# Fitting an antibody to an HxlR-type protein

The surface this antibody covered was mostly helical, mixing exposed leucines and isoleucines with several glutamates, an arginine and a lysine. It belonged to a bacterial HTH (helix-turn-helix) hxlR-type domain-containing protein.

Target: MLNANCPSREILKRITSRWGVLVLIALSNETLRFSALRRKIGGVSEKMLAQTLQNLEEDGFIERIAYPVVPPHVEYKLTPLGKEAQEQVEGLALWLEENLHRIMEKRQQRAAS

Starting antibody Fv: VH: EVQLVQSGAEVKKPGASVKVSCKASGYTFTDYFIHWVRQAPGQGLEWIGGIHPKTGKPVYRRKFQGRVTMTADTSTSTVYMELSSLRSEDTAVYYCARQFYFTPLNVWGQGTLVTVSS VL: DVQVTQSPSSLSASVGDRVTITCRSSQSVTYGDWGNGLSWYLHKPGKAPQLLIYEASDRASGVPDRFSGSGSGTDFTLTISSLQPEDFATYYCMQNLFGPLTFGQGTKVEIK

The predicted pose of the binder on its target:
Amino acid sequence: MLNANCPSREILKRITSRWGVLVLIALSNETLRFSALRRKIGGVSEKMLAQTLQNLEEDGFIERIAYPVVPPHVEYKLTPLGKEAQEQVEGLALWLEENLHRIMEKRQQRAAS
Amino acid sequence: EVQLVQSGAEVKKPGASVKVSCKASGYTFTDYFIHWVRQAPGQGLEWIGGIHPKTGKPVYRRKFQGRVTMTADTSTSTVYMELSSLRSEDTAVYYCARQFYFTPLNVWGQGTLVTVSS
Amino acid sequence: DVQVTQSPSSLSASVGDRVTITCRSSQSVTYGDWGNGLSWYLHKPGKAPQLLIYEASDRASGVPDRFSGSGSGTDFTLTISSLQPEDFATYYCMQNLFGPLTFGQGTKVEIK
Repeated sequence: MLNANCPSREILKRITSRWGVLVLIALSNETLRFSALRRKIGGVSEKMLAQTLQNLEEDGFIERIAYPVVPPHVEYKLTPLGKEAQEQVEGLALWLEENLHRIMEKRQQRAAS
Repeated sequence: EVQLVQSGAEVKKPGASVKVSCKASGYTFTDYFIHWVRQAPGQGLEWIGGIHPKTGKPVYRRKFQGRVTMTADTSTSTVYMELSSLRSEDTAVYYCARQFYFTPLNVWGQGTLVTVSS
Repeated sequence: DVQVTQSPSSLSASVGDRVTITCRSSQSVTYGDWGNGLSWYLHKPGKAPQLLIYEASDRASGVPDRFSGSGSGTDFTLTISSLQPEDFATYYCMQNLFGPLTFGQGTKVEIK
């Protein structure tokens, strides 16, 4: 019997959220530090990005790499599991971008009726 | 540094076609959608369509459907926009601009003047 | 298509004046967690459009703090708190929440 608090529902929420989607996609081909990731995504607060990264790391989709150098420097990359998730999420985002006009056309037809 | 460099100005006769290029550098070409926007003399900015190089699948504004073709060449990091059956009202400066999924258009090409005169 | 309408179409102002430009969309461009799909651009002849404001209120990198944006839903405002000589240009709002991307008709700001 499935529990209403199933972890898969919370994980799904995280990876399909605005910032979860964008972080996964932004890291698809790059290892980036926090500031570079924030610049690539745009429009995300430091607090929201940090929370998103923490959640994705906790769920095993990204890896935080702390380099043992002075001054200290940290980067983020997808794990192999994260890459699998990113491919699914980006597929949906690309489909949406390619088909938004069809969706908007349907909305206009309903508004006109 | 991140750049979009467009091909030079074109003069065309009505009924001809024009193909404008937009060469990207300084970033991962396949990560970003490329939009095409134009401005006719005395007019505002008008979106034409765009293409994501990762899929090569364009999206066109309905007004231009059937007259515009957009393609991407990942080997040269270049996007092309071809507009056919040119009319005098197609005289405009044509811009390319890049976008990371749902974010603002913050990097633009320098523009390409296309003049259609009889 | 989502219509985006600017007011005024043009204005004249002196250096140091406060300038306000409004933008109205035919339907809300605020959508849940996806924020405000409304941006402001500056455009000068012979140059590419320059992003000023995104997400209705966030200044783009390198944009002076005299530029500010506000609003949500269907009504948005760009304010230039103290107009400078370099600020004469045409200003456009744009929505990018719904396809196709649509621009306002532009507001020409003339100094003096």

Every structure and effect on binding here was predicted by computer, not measured. H: and L: mark the antibody's heavy and light chains, unprefixed residues belong to the target, and numbering is sequential along each chain. Each mutant was built from and compared with the best design so far, called the reference.

## 1. H:I34→M/H:K54→R

H:I34→M/H:K54→R appeared to compromise predicted binding and was dropped. In CDR-H2, arginine kept lysine's salt bridge to E90 and added a hydrogen bond to S28, but it approached the positive K83, and H:T55 lost its bond to E98. Either cost may have mattered. Position H:34 made no steady contact before or after.

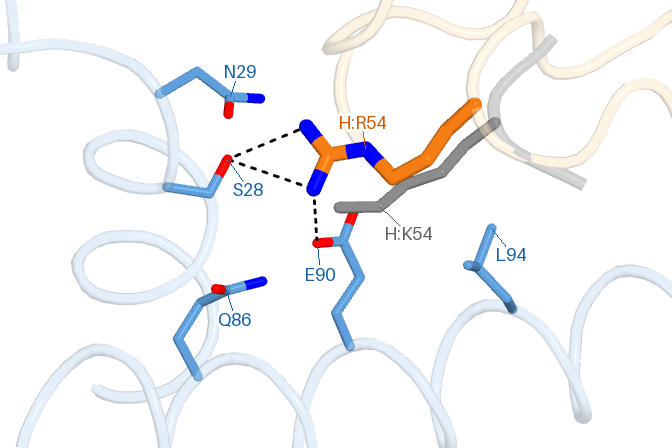
H:K54→R near S28 and E90, with the old side chain gray, the new one orange and target residues blue. The close-ups each come from a single predicted structure, whose polar contacts are dashed; the discussion ignores those that don't recur across predictions.

## 2. H:F33→Y/H:F100→Q

The H:F33→Y/H:F100→Q mutant was predicted to bind far more weakly than the reference. H:F100 in CDR-H3 had rested against I25, A26, K40 and I41, while H:F33 only grazed E97. The mutant could not be placed reliably, but polar glutamine seemed a poor match for that largely greasy patch.

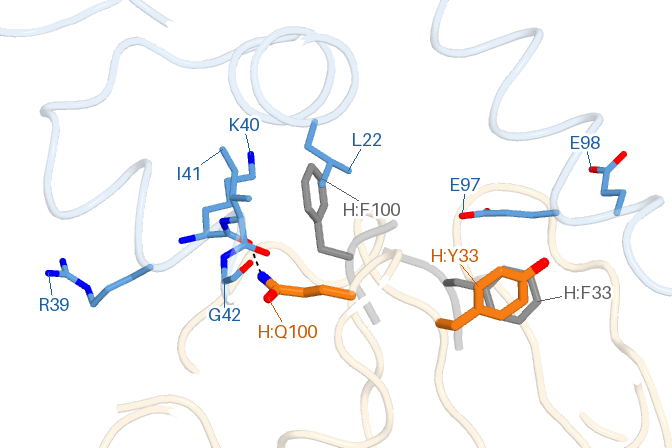
H:F100→Q and H:F33→Y with K40, I41 and E97.

## 3. H:D31→N/H:T55→Y

Placed in the reference, H:D31→N/H:T55→Y seemed highly unfavorable to modelled binding. Asparagine removed the CDR-H1 charge that paired with K40, while tyrosine put a large ring where threonine had touched L94 and hydrogen-bonded to E98. With no dependable structure, lost attraction and crowding both remained plausible.

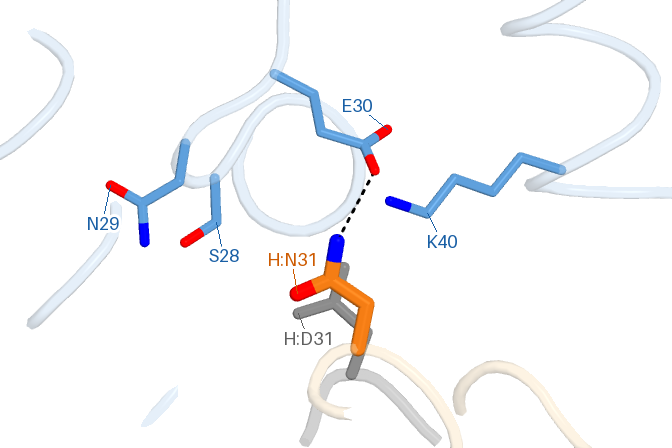
H:D31→N beside N29, E30 and K40.

## 4. H:K54→R/H:Y101→F

H:K54→R/H:Y101→F made the antibody a worse predicted binder. Phenylalanine in CDR-H3 still lay against I25, A93, L94 and E97, but lacked the hydroxyl that had bonded to E90. Arginine kept the E90 salt bridge without lysine's close packing. Both mutations thus loosened contact with one glutamate, a likely reason for the decline.

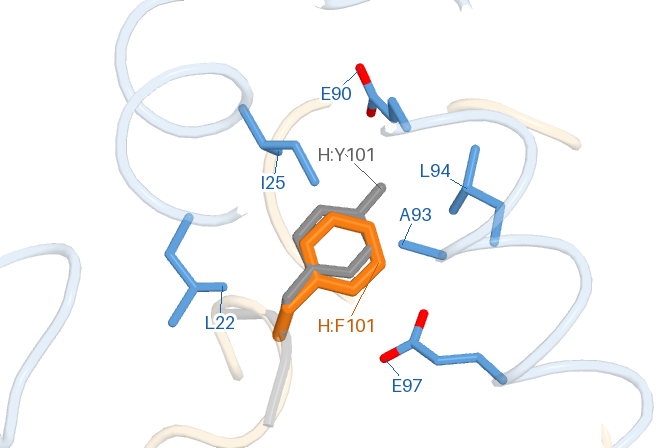
H:Y101→F among I25, E90, A93, L94 and E97.

## 5. H:T55→E/H:Y101→L

Relative to the reference, H:T55→E/H:Y101→L made the computed interaction much weaker, so the starting design stood. No trustworthy arrangement emerged. Glutamate may have been repelled by threonine's former partner E98, and leucine offered neither tyrosine's broad ring nor its hydrogen bond to E90.

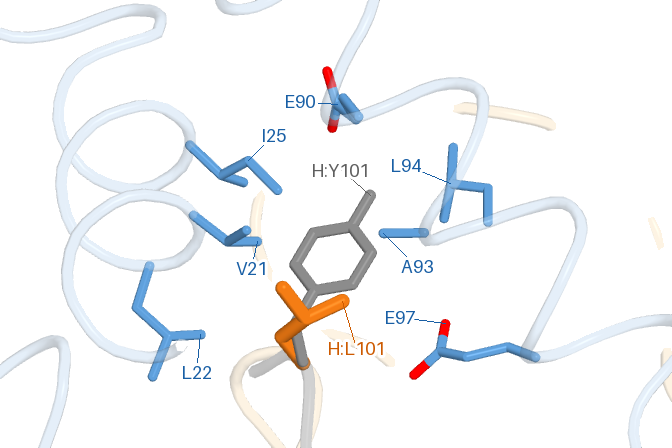
H:Y101→L near I25, E90 and L94.

## 6. H:T55→S/L:Y31→F

H:T55→S/L:Y31→F rendered the antibody stickier in the prediction, and this mutant became the reference. Serine preserved threonine's contacts with L94 and E98, while L:31 in CDR-L1 gave up a glancing touch on R107. Elsewhere, H:F33 settled against L94 and E97, and L:Y54 against G42. The benefit may therefore have been indirect, with slightly smaller side chains letting the interface close up.

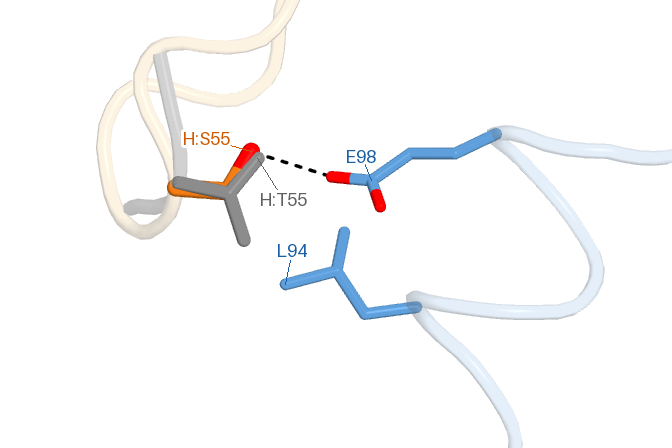
H:T55→S beside L94 and E98.

## 7. H:V59→Y/L:G99→A

H:V59→Y/L:G99→A appeared to boost predicted binding, and both mutations were carried forward. In CDR-L3, glycine had only brushed L100 and M104, whereas alanine nestled against L100 and H101. In CDR-H2, tyrosine leaned on E98 as valine had. Either the added methyl or the larger ring could have improved the fit.

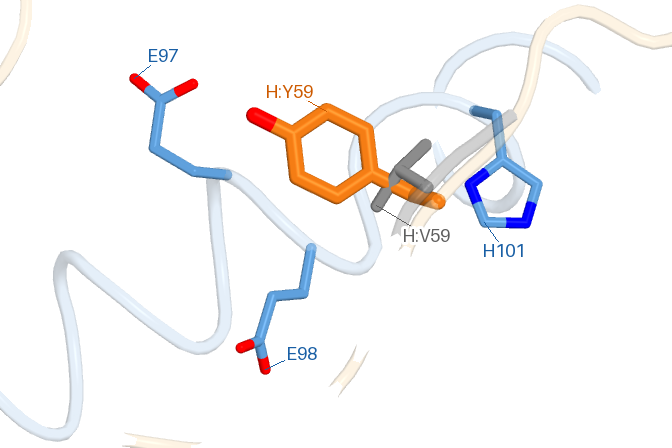
H:V59→Y near E97, E98 and H101.

## 8. H:K57→R/H:F102→R

With H:K57→R/H:F102→R, the antibody was expected to bind much more weakly than the reference. H:R57 gained a salt bridge to E98. However, H:F102 in CDR-H3 had covered L22 and E97, and its replacement lost those contacts and brought a positive charge close to R18. That exchange probably outweighed the new bridge.

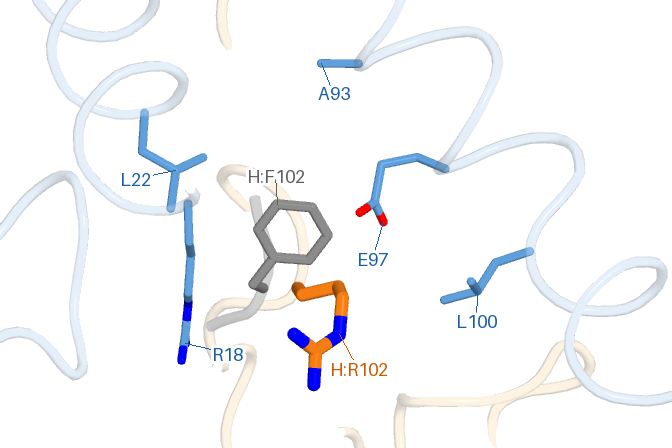
H:F102→R with R18, L22 and E97.

## 9. L:D33→W/L:F98→W

L:D33→W/L:F98→W seemed unfavorable to computed binding and was set aside. L:W33 kept the backbone hydrogen bond to R18 and pressed against S17 and R18, while L:W98 reached L100 and R107 as well as M104. Meanwhile H:F102 traded L22 for L96. The bulky rings may have disturbed the fit, though the contacts did not clearly explain the loss.

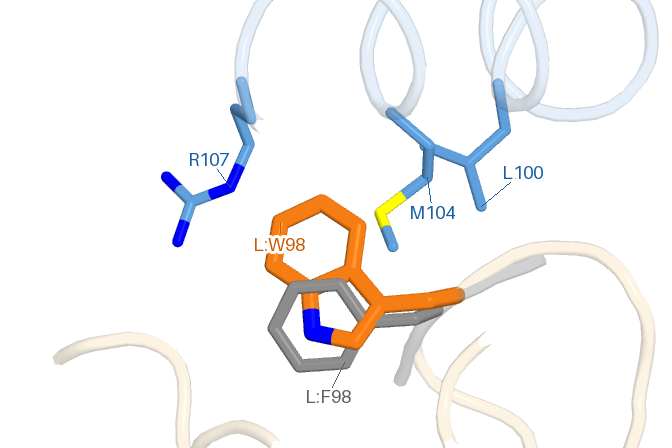
L:F98→W beside L100, M104 and R107.

## 10. H:Y59→V/H:Y101→F

H:Y59→V/H:Y101→F made predicted binding far worse. The restored valine still touched E98, and phenylalanine kept tyrosine's packing partners, but the hydrogen bond to E90 vanished and H:F102 left L22. Together with mutant 4, this suggested that the H:Y101 hydroxyl mattered, although its removal was never tested alone.

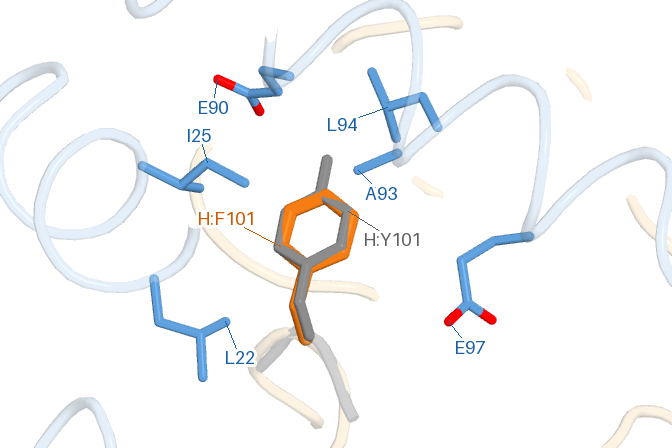
H:Y101→F with L22, I25, E90 and L94.

## 11. L:L97→G/L:F98→G

Compared with the reference, L:L97→G/L:F98→G strengthened the modelled interaction, and the pair was kept. These CDR-L3 positions gave up a faint contact with L100 and firmer packing against M104. L:W34 gained contact with S17 but lost its backbone bond to R18. The contacts did not account for the gain; perhaps flexible glycines let the loop relax.

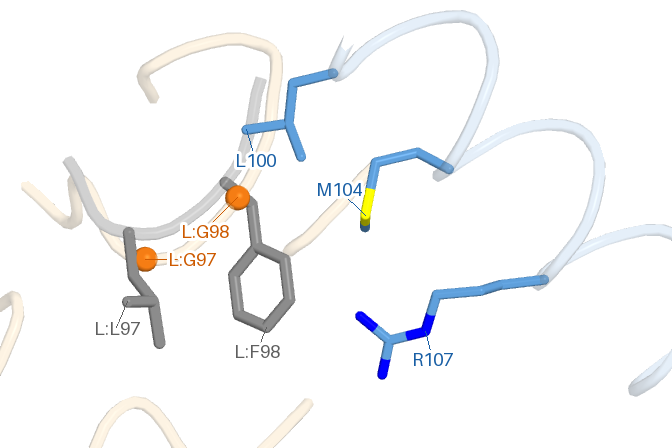
L:L97→G and L:F98→G near L100, M104 and R107.

## 12. H:D31→K/L:Q27→N

H:D31→K/L:Q27→N left the antibody far less sticky in the prediction. Aspartate had bonded to N29 and formed a salt bridge with K40. Lysine found the backbone of A26 and S28 and lay against E30, but faced K40 with a like charge. Since L:27 had no lasting contact in either form, the charge reversal was the likelier cause.

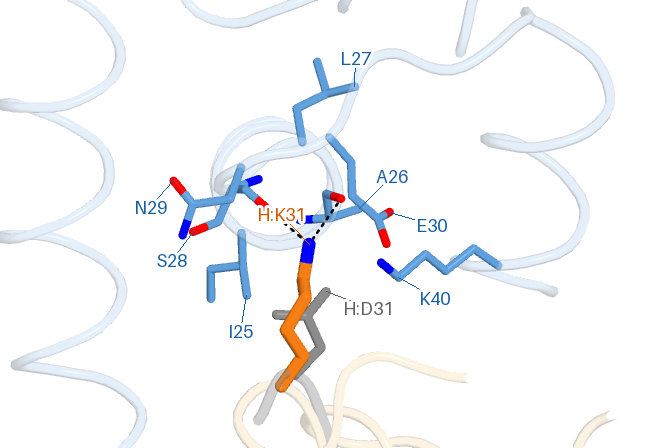
H:D31→K among A26, S28, N29, E30 and K40.

## 13. H:F33→H/L:Y54→L

H:F33→H/L:Y54→L appeared to impair computed binding. Histidine in CDR-H1 gained a hydrogen bond to E97 but let go of L94. Leucine in the light-chain framework touched G43, yet could not replace tyrosine's hydrogen bond to that residue's backbone. L:D33 also lost its bond to R18, and the new contacts apparently failed to compensate.

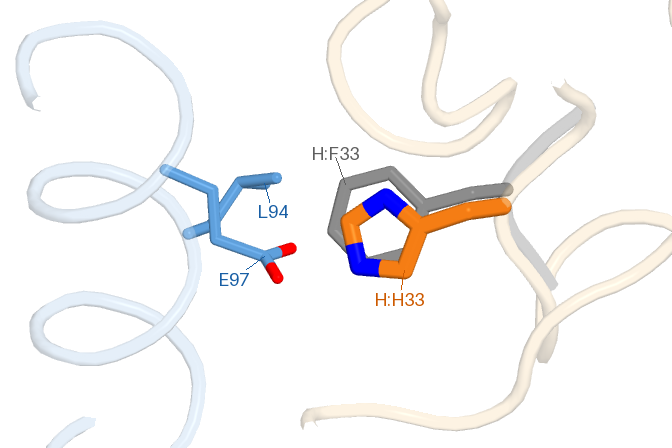
H:F33→H beside L94 and E97.

## 14. H:H52→D/L:G35→E

The H:H52→D/L:G35→E mutant was predicted to bind far more weakly than the reference. H:H52 had rested on L94, and L:G35 had skimmed R18. The mutant's placement was uncertain, but aspartate may have been unwelcome beside a leucine on an acidic helix. Glutamate, though complementary to R18, may not have fitted in glycine's space.

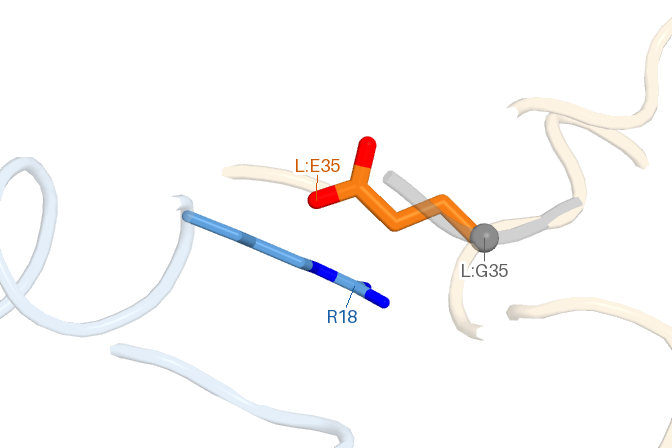
L:G35→E near R18, with the mutant laid onto the reference's pose.

## 15. L:D33→G/L:A99→G

L:D33→G/L:A99→G seemed largely inconsequential for predicted binding, and the reference stayed. The bond from L:33 to R18 survived, as it used the antibody's backbone. Glycine at L:99 reduced the L100 contact to a graze, hinting that alanine's methyl was dispensable here, unless the two mutations offset each other.

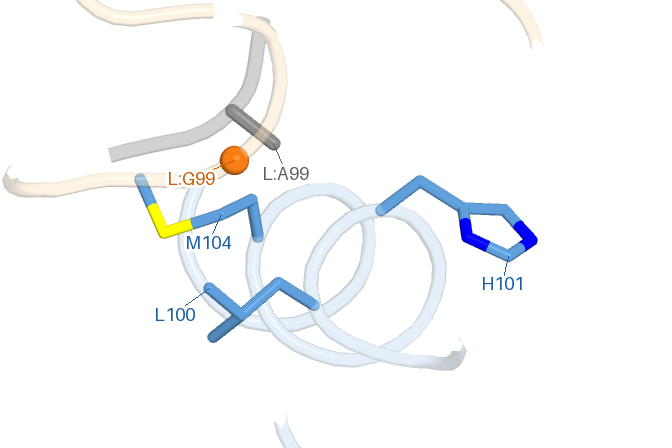
L:A99→G with L100, H101 and M104.

## The final design and what the target favored

Mutant 11 was the best overall, with far better predicted binding than the start and a confidently modelled interface. It carried H:T55→S/H:V59→Y/L:Y31→F/L:L97→G/L:F98→G/L:G99→A.

Final antibody: VH: EVQLVQSGAEVKKPGASVKVSCKASGYTFTDYFIHWVRQAPGQGLEWIGGIHPKSGKPYYRRKFQGRVTMTADTSTSTVYMELSSLRSEDTAVYYCARQFYFTPLNVWGQGTLVTVSS VL: DVQVTQSPSSLSASVGDRVTITCRSSQSVTFGDWGNGLSWYLHKPGKAPQLLIYEASDRASGVPDRFSGSGSGTDFTLTISSLQPEDFATYYCMQNGGAPLTFGQGTKVEIK

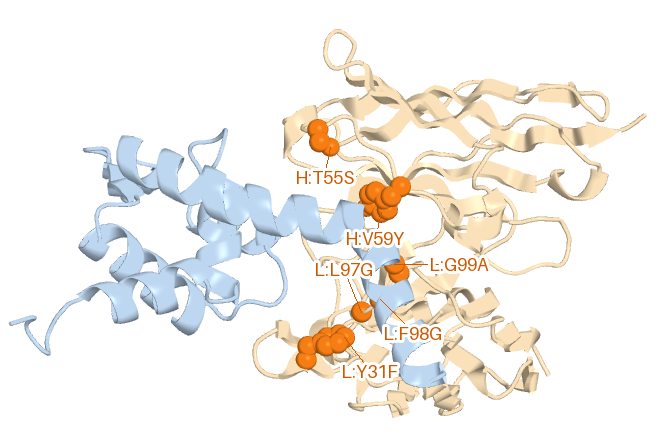
The final complex, with the target pale blue, the antibody pale orange and side chains that differ from the start as orange spheres.

Because mutations came in pairs, lessons about single positions remained inferences. The predictions favored an aromatic core: H:F100 on I25 and I41, H:F102 on L22, H:F33 on L94, and H:Y101 spanning I25 and L94 with its hydroxyl bonded to E90.

Around that core, they favored an acid at H:31 for K40, lysine at H:54 for E90, histidine at H:52 against L94, a small hydroxyl side chain at H:55 for E98, and tyrosines at H:59 and L:54. R18 was held by L:W34, the acidic L:E55 and the backbone of L:33, while glycines suited L:97 and L:98.

The predictions disfavored mutants that put polar or charged residues in the aromatic core, positive charges beside R18 or K40, or extra bulk at H:55, L:33 and L:98, even when those mutants made new contacts.